The target is a Schlafen AlbA-2 domain-containing protein from the Bacteroidota/Chlorobiota group.

Target sequence: MPFSFDLNSQGYLKKRESFDLEYKQNFQLGDNLLKYIKTMVGMANNRGGEIVFGIKDSLHIPLGMTNNKFISTDPKTIDAKIREYFEPSLKWEAKEIEFEGKTFGLISVREAQEKPVL

Starting antibody Fv, with heavy (HC) and light (LC) chains each numbered sequentially: VH: QVQLVQSGAEVKKPGSSVKVSCKASGGSISNFGISWVRQAPGQGLEWMGGIYLSKDALNYAQKFQGRVTITADESTSTAYMELSSLRSEDTAVYYCAREDKVDKSIFLGVWGQGTTVTVSS VL: QSVLTQPPSVSEAPRQRVTISCSGSSSNIGSNGANWYQQLPGKAPKLLIYYNNFRASGVSDRFSGSKSGTSASLAISGLQSEDEADYYCAATDSSLGSIVFGGGTQLTVL

Predicted structure:
């Protein structure tokens, strides 16, 4: 089921992280980018999944991202990094979400047609 | 959470103007867009325009261009829609709504309760 | 008339499934996806589905949305009498620079 802002009475996300749904506060480059890419490959080798940026800590508070790195990073840069390490390439996309005056990043990964992606 | 509360019902004569207010609580009105949507009796929804103060964005539907003025006041957290040269066809419920967005796709996440405007001939 | 085309009415028996179609163009649904609103009698509209298949907060998983090309569909399973309402599809239209709505569909649960 695709990610959505389903909130409890305190305004926290009801849906918990799982192997097909991961929450992060902010998008970062460098070693963190490689961790996201490993997560994306794991999702592609399973049933696909999503990484949501803008969600704080274990209470799953939708605070929004506090920097512009997700928005300012060209998806082609991420795709090039994926292609550098893995084949076949992933089917994925990045979306920006504005919700209640806050900005979130969404990476969606489709299930790979040819597995495993190595 | 953001809530939107609108001004009360209005009865107007043809040729006059109406100004409907929409007060936001639970967030700053400058940090999200506000759309205005109307619904004539027994009819569907019709987008009139919207404003997004912090982005300096102001857009009107072509049908209302020249008759509608949308403004907002950050200090009172209130948006306004003014419709001039009223006709009987302008009898409708007028809604404000908070704009949310996925990429360039705008959706209306929270709606005001509506303001009935009756234009009597 | 309406930029997006919906059937004027649909009906189905309780506990069954109904779909509501919405036909648009490449400048609206095709490029930007579709949103769905429920309007109960005498009430303001309420967001159900955004960007094709994202469910709004508090909306039952009996409601689902999909997109195919320039068309969108809302499905309601396990129909209940509380689902009797008007349903509107909507989209951002890049050509018009505006939000566009369908004409609405009146759902009756028989």
């Amino acid at each position: 089921m695709p990610f959505s802002f389903d909130l409890n009475s305190q305004g926290y996300l009801k849906k918990r992280e799982s192997f097909d749904l991961e929450y992060k506060q902010n998008f970062q480059l460098g070693d963190n980018l490689l961790k996201y890419i490993k997560t994306m490959v794991g999702m592609a080798n399973n049933r696909g999944g999503e990484i949501v940026f803008g969600i704080k800590d274990s209470l799953h508070i939708p605070l929004g991202m506090t920097n512009n790195k997700f928005i300012s990073t060209d998806p082609k840069t991420i795709d090039a990094k994926i292609r550098e390490y893995f084949e076949p390439s992933l089917k994925w996309e990045a979306k920006e979400i504005e919700f209640e005056g806050k900005t979130f990043g969404l990476i969606s990964v489709r299930e790979a047609q040819e597995k495993p992606v190595l | 959470q953001v809530q939107l509360v609108q001004s009360g019902a209005e009865v107007k004569k043809p040729g006059s103007s109406v100004k409907v207010s929409c007060k936001a609580s639970g967030g700053s009105i400058s940090n999200f867009g506000i759309s205005w949507v109307r619904q004539a009796p027994g009819q569907g929804l019709e987008w009139m325009g919207g404003i997004y103060l912090s982005k300096d964005a102001l857009n009107y539907a072509q049908k209302f261009q020249g008759r509608v003025t949308i403004t907002a006041d950050e200090s009172t957290s209130t948006a306004y829609m003014e419709l001039s040269s009223l006709r009987s066809e302008d009898t409708a419920v007028y809604y404000c709504a908070r704009e949310d967005k996925v990429d360039k796709s705008i959706f209306l996440g929270v709606w005001g309760q509506g303001t009935t405007v009756t234009v009597s001939s | 008339q309406s930029v997006l085309t919906q059937p004027p009415s649909v009906s189905e028996a309780p506990r069954q499934r109904v779909t509501i179609s919405c036909s648009g163009s490449s400048s609206n649904i095709g490029s930007n996806g579709a949103n769905w609103y429920q309007q109960l009698p005498g009430k303001a509209p309420k967001l159900l589905i955004y960007y094709n298949n994202f469910r709004a907060s508090g909306v039952s998983d009996r409601f689902s949305g999909s997109k195919s090309g320039t068309s969108a569909s809302l499905a309601i399973s396990g129909l209940q009498s509380e689902d009797e309402a008007d349903y509107y599809c909507a989209a951002t239209d890049s050509s018009l620079g505006s939000i566009v709505f369908g004409g609405g569909t009146q759902l009756t649960v028989l």

Every structure and outcome here is a computer prediction, not a laboratory measurement.

## Design 1

Does LC N to K at position 53 improve on the starting design?

Prediction: No, it is a large regression. In CDR-L2, N53 grazes target P2, while lysine finds no steady partner. Neighboring LC F54 also loses its packing on target L106, so the damage may be indirect.

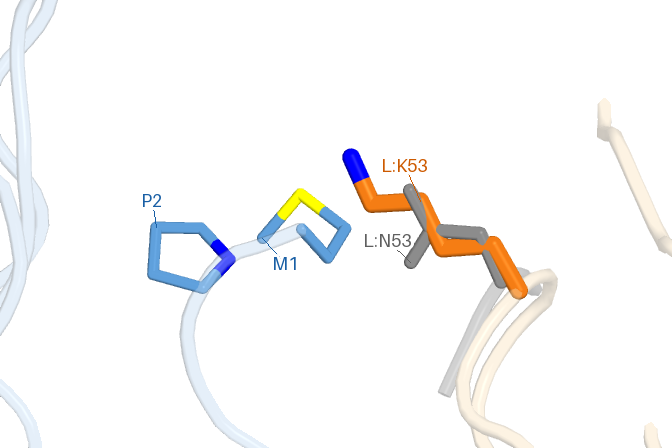
LC N to K at position 53 near target M1 and P2, with the old side chain gray, the new orange and the target blue. Dashes in these pictures mark polar contacts in a single prediction; the text follows the consensus of the predictions, so the two can differ.

## Design 2

Imagine HC F to N at position 32 with LC Y to L at position 50. How would affinity compare with the running best?

Prediction: Much lower. HC F32 brushes target G101, and framework LC Y50 brushes target S4 and F5. Replacing both rings leaves no reliable pose, though either mutation could be responsible.

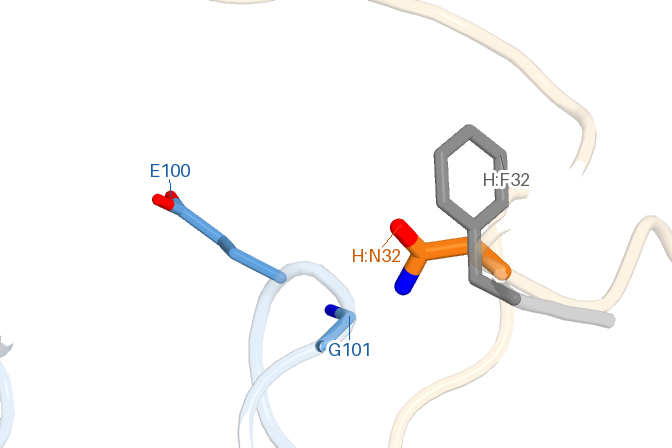
HC F to N at position 32 near target E100 and G101.

## Design 3

True or false: HC E to N at position 99 with D to F at position 100 binds about as well as the running best?

Prediction: False; it binds far worse, with no dependable pose. In CDR-H3, E99 has no steady contact, but D100 packs on target F99 and hydrogen-bonds to the target's E100 backbone. Phenylalanine may fit that polar spot poorly, though the mutations are not separated.

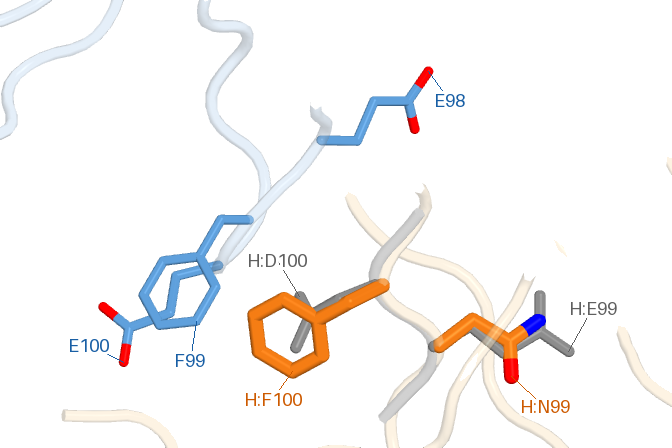
HC E to N at position 99 and D to F at position 100, overlaid on the earlier pose near target E98, F99 and E100.

## Design 4

With HC D to S at position 103, LC Y to R at position 51 and LC N to D at position 53, would the binder lose grip?

Prediction: Yes, sharply, and its placement becomes uncertain. In the running best, HC D103 hydrogen-bonds to the target's E96 backbone and, like LC Y51, packs on target K95. Arginine might repel that lysine, but three mutations share the blame.

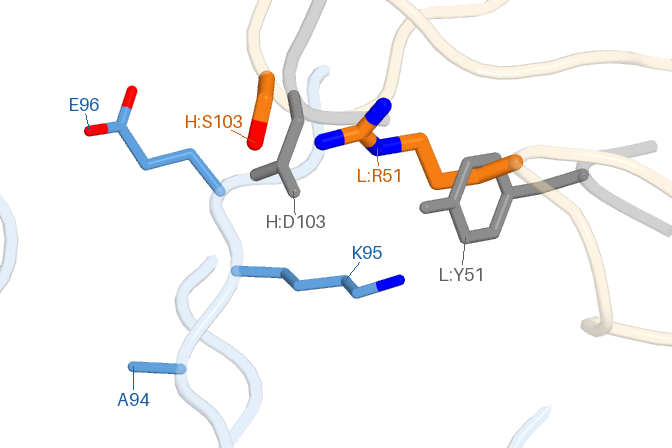
HC D to S at position 103 and LC Y to R at position 51 near target A94, K95 and E96.

## Design 5

Would you expect HC D to Y at position 100 with LC Y to F at position 51 to help engagement?

Prediction: No, it should hinder it greatly. Another ring replaces the small HC aspartate, while LC 51 loses its hydroxyl beside target K95. No convincing pose emerges, so the cause is uncertain.

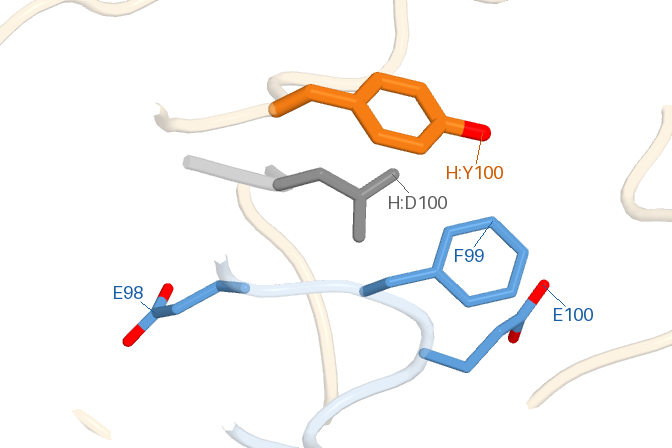
HC D to Y at position 100 near target E98, F99 and E100.

## Design 6

Would HC D to E at position 100 be preferred over the running best?

Prediction: No, the running best binds far better. Glutamate keeps the charge and adds just one methylene, yet no reliable pose survives. Aspartate's short reach probably matters where it meets target F99 and the target's E100 backbone.

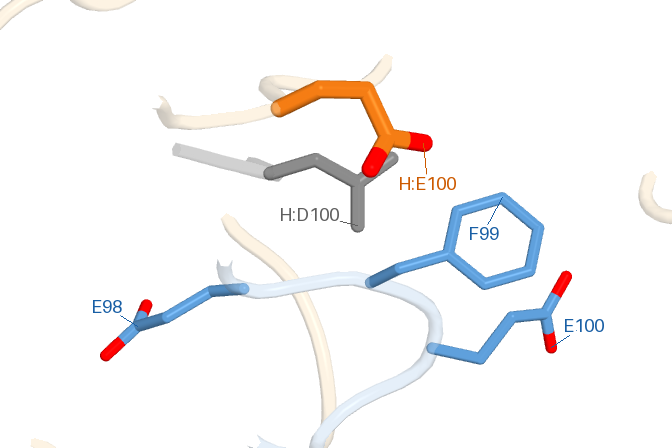
HC D to E at position 100 near target E98, F99 and E100.

## Design 7

Is LC Y to Q at position 50 an improvement or a regression in binding?

Prediction: A regression. Light contact shifts from target S4 and F5 to F99. HC D103 gains a salt bridge to target K95, while HC K101 loses one to target E98. The tyrosine may help position CDR-H3.

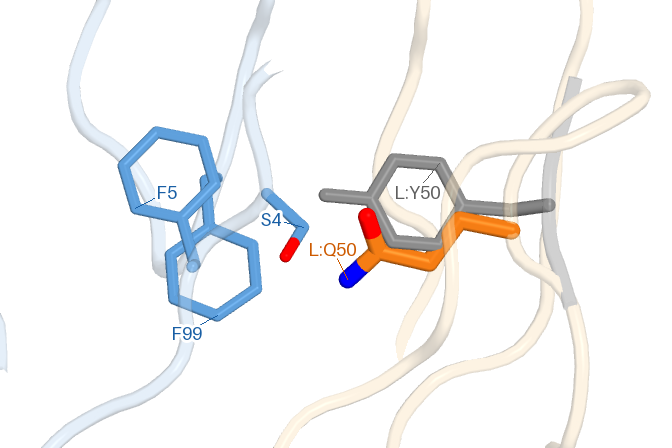
LC Y to Q at position 50 near target S4, F5 and F99.

## Design 8

Imagine HC Y to N at position 52 with D to G at position 56. How would affinity compare?

Prediction: Higher, making this the running best. In CDR-H2, Y52 gives up a hydrogen bond to target E98, and neither new residue makes steady contact. Contacts do not explain the gain, although removing an acid near an acidic target patch could help.

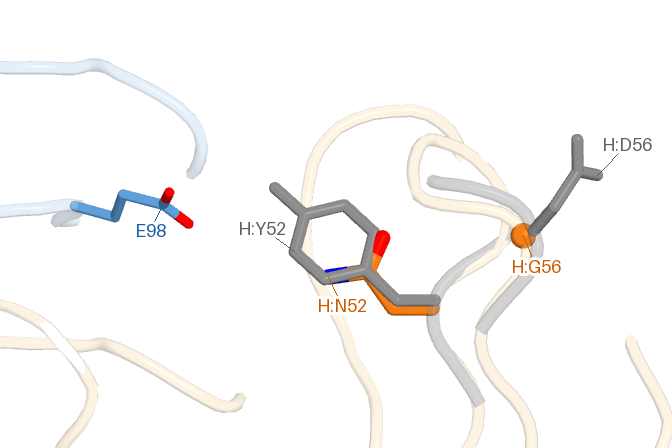
HC Y to N at position 52 and D to G at position 56 near target E98.

## Design 9

True or false: HC K to I at position 101, LC N to V at position 53 and LC S to F at position 57 together leave binding about equal?

Prediction: False; binding is far worse, with no trustworthy pose. HC K101 packs on target E98 and pairs with its backbone, while LC S57 hydrogen-bonds to target D6 and the L7 backbone. Hydrophobic replacements may suit these polar partners badly, but none is tested alone.

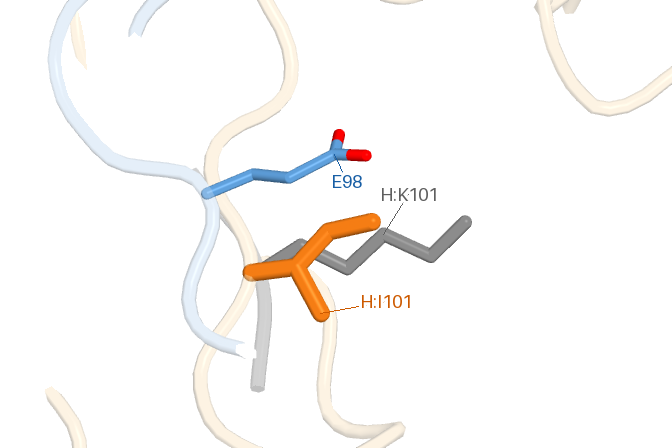
HC K to I at position 101 near target E98.

## Design 10

Would HC D to N at position 103 loosen the grip?

Prediction: No, it tightens, and this becomes the running best. Asparagine keeps the packing on target K95 and both hydrogen bonds to the target's E96 backbone. With contacts unchanged, the benefit may come from shedding negative charge beside an acidic strand while preserving shape.

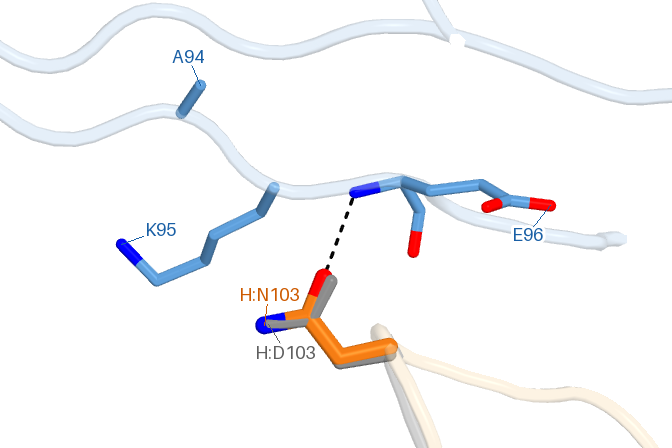
HC D to N at position 103 near target A94, K95 and E96.

## Design 11

Should HC N to Y at position 31 with LC F to M at position 54 help engagement?

Prediction: No, engagement seems unaffected, so design 10 stays. HC 31 still grazes target G101, while LC 54 trades packing on target K95 and L106 for F3 and S4. A hydrogen bond to the target's F5 backbone passes from LC S57 to LC Y50, and LC N53 packs on target P2. These exchanges apparently balance.

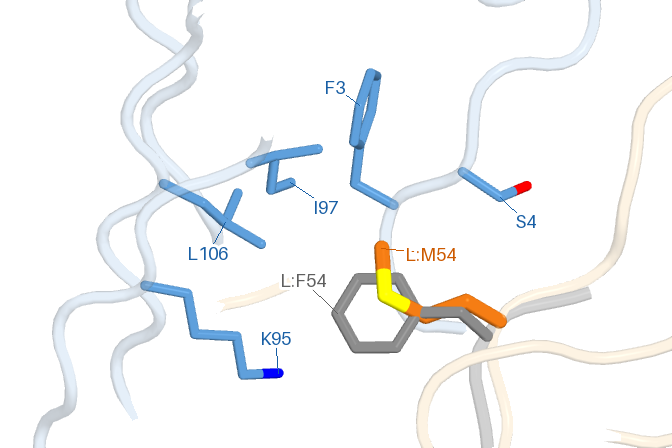
LC F to M at position 54 near target F3, S4, K95 and L106.

## Design 12

Would HC N to S at position 31, HC N to D at position 103 and LC Y to K at position 50 together be preferred?

Prediction: No, the running best binds far better. Restoring aspartate beside target E96 undoes the last gain, and LC 50 again loses its ring near target S4 and F5. Design 8 holds a pose with that aspartate and this one does not, implicating at least one other mutation.

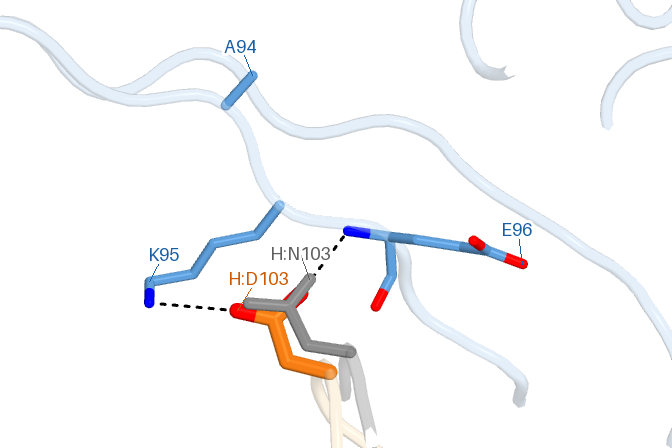
HC N to D at position 103 near target A94, K95 and E96.

## Design 13

Do LC Y to H at position 51, F to I at position 54 and S to D at position 57 improve binding?

Prediction: No, they are a regression. LC H51 adds a hydrogen bond to target K95, but I54 leaves target K95 and L106 for S4, and D57 sits close to the like-charged target D6. HC V102 also loses target I97, and LC R55 its bond to target S4. Repulsion and lost packing plausibly outweigh the new bond.

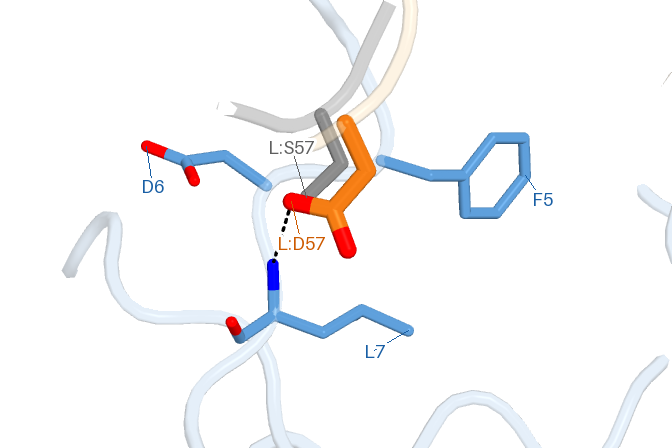
LC S to D at position 57 near target F5, D6 and L7.

## Design 14

Imagine HC N to Y at position 31, LC N to D at position 53 and LC F to M at position 54. How would affinity compare?

Prediction: Higher, giving a new running best. LC D53 lightly touches target K95 instead of P2, and LC M54 grazes target K95, I97 and L106. HC F32 gains packing on target E100 and LC S57 on target D6, though some contacts with target K95, S4 and D6 disappear.

Only D53 separates this from design 11, so it earns the credit in this background. Attraction to target K95 is a plausible reason and fits lysine's poor showing in design 1.

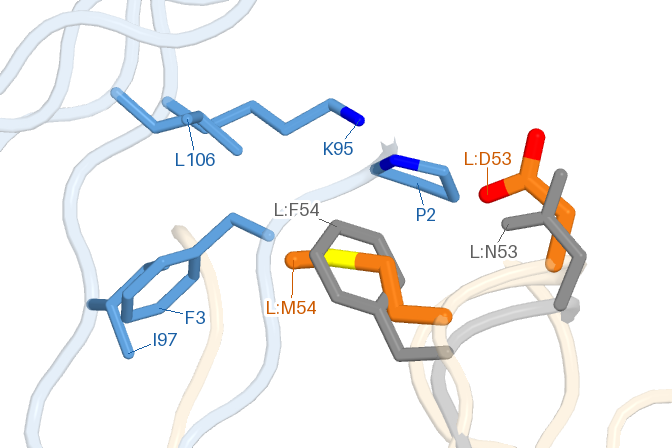
LC N to D at position 53 and F to M at position 54 near target P2, K95, I97 and L106.

## Design 15

True or false: HC F to S at position 32 with LC M to D at position 54 binds about equally?

Prediction: False; it binds far worse. HC 32 swaps packing on target E100 for a hydrogen bond to the target's G101 backbone, and LC D54 forms a salt bridge with target K95. HC V2 also loses target E100. The new polar contacts apparently cannot replace the nonpolar ones.

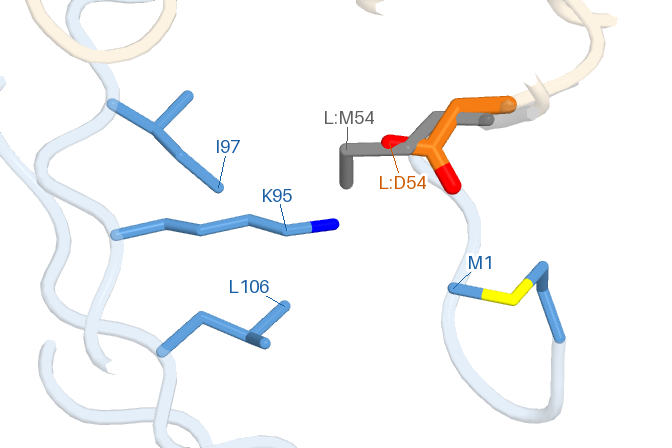
LC M to D at position 54 near target K95, I97 and L106.

## Design 16

Would HC Y to H at position 31 with V to H at position 102 loosen the grip?

Prediction: Yes, greatly, leaving no credible pose. HC Y31 only brushes target G101, whereas HC V102 packs on target K95 and I97. A larger, polar ring at 102 is the likelier culprit, though it is not isolated.

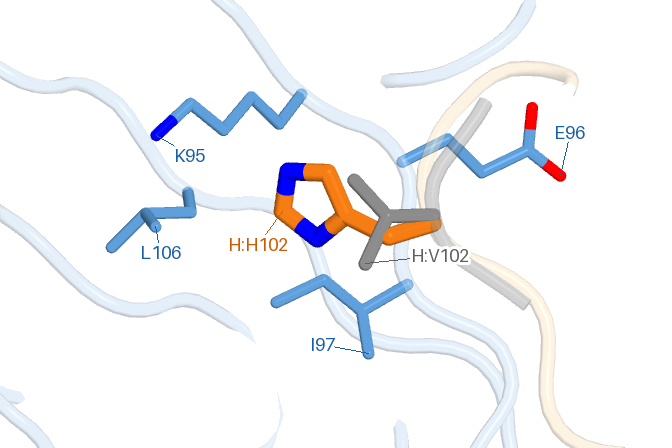
HC V to H at position 102, overlaid on the earlier pose near target K95, I97 and L106.

## Design 17

Would you expect HC N to R at position 103 to help?

Prediction: No, it should hinder engagement. Arginine keeps the backbone pairing with target E96, packs on target K95 and hydrogen-bonds to the target's A94 backbone. However, it loses asparagine's second bond to E96 and brings positive charge beside K95, which may explain the drop.

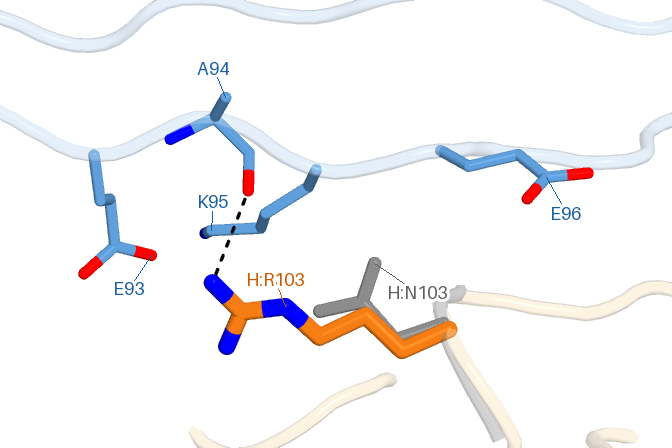
HC N to R at position 103 near target A94, K95 and E96.

## What the target favors

Design 14 is the overall best, carrying the mutations of designs 8, 10 and 14, and is predicted to bind far better than the start.

Final sequence: VH: QVQLVQSGAEVKKPGSSVKVSCKASGGSISYFGISWVRQAPGQGLEWMGGINLSKGALNYAQKFQGRVTITADESTSTAYMELSSLRSEDTAVYYCAREDKVNKSIFLGVWGQGTTVTVSS VL: QSVLTQPPSVSEAPRQRVTISCSGSSSNIGSNGANWYQQLPGKAPKLLIYYNDMRASGVSDRFSGSKSGTSASLAISGLQSEDEADYYCAATDSSLGSIVFGGGTQLTVL

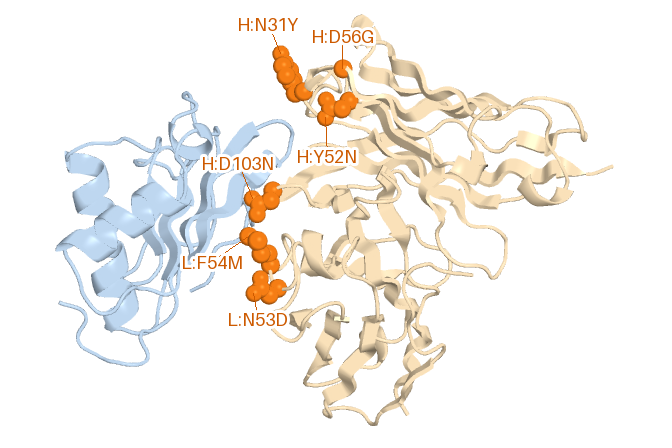
The final complex, with the target pale blue, the binder pale orange and side chains that differ from the start as orange spheres.

The predictions favor CDR-H3 lying along the target's K95 to E100 stretch. HC 100 prefers short aspartate, and HC 103 prefers neutral asparagine to either charge tried. Between them, keep HC K101 paired with target E98 and compact HC V102 against target K95 and I97. HC K55 and R98 form salt bridges with target E98 and E100, respectively, and HC V2 and F32 pack on the latter.

On the LC, the favored pattern is tyrosine at 50 and 51, aspartate at 53 near target K95, and methionine or phenylalanine at 54. Small S57 and G58 hydrogen-bond to the target's F5 and D6 region.

The predictions discourage enlarging HC 100 or, less certainly, HC 102, placing like charges beside target K95 or D6, and trading nonpolar packing for extra polar bonds.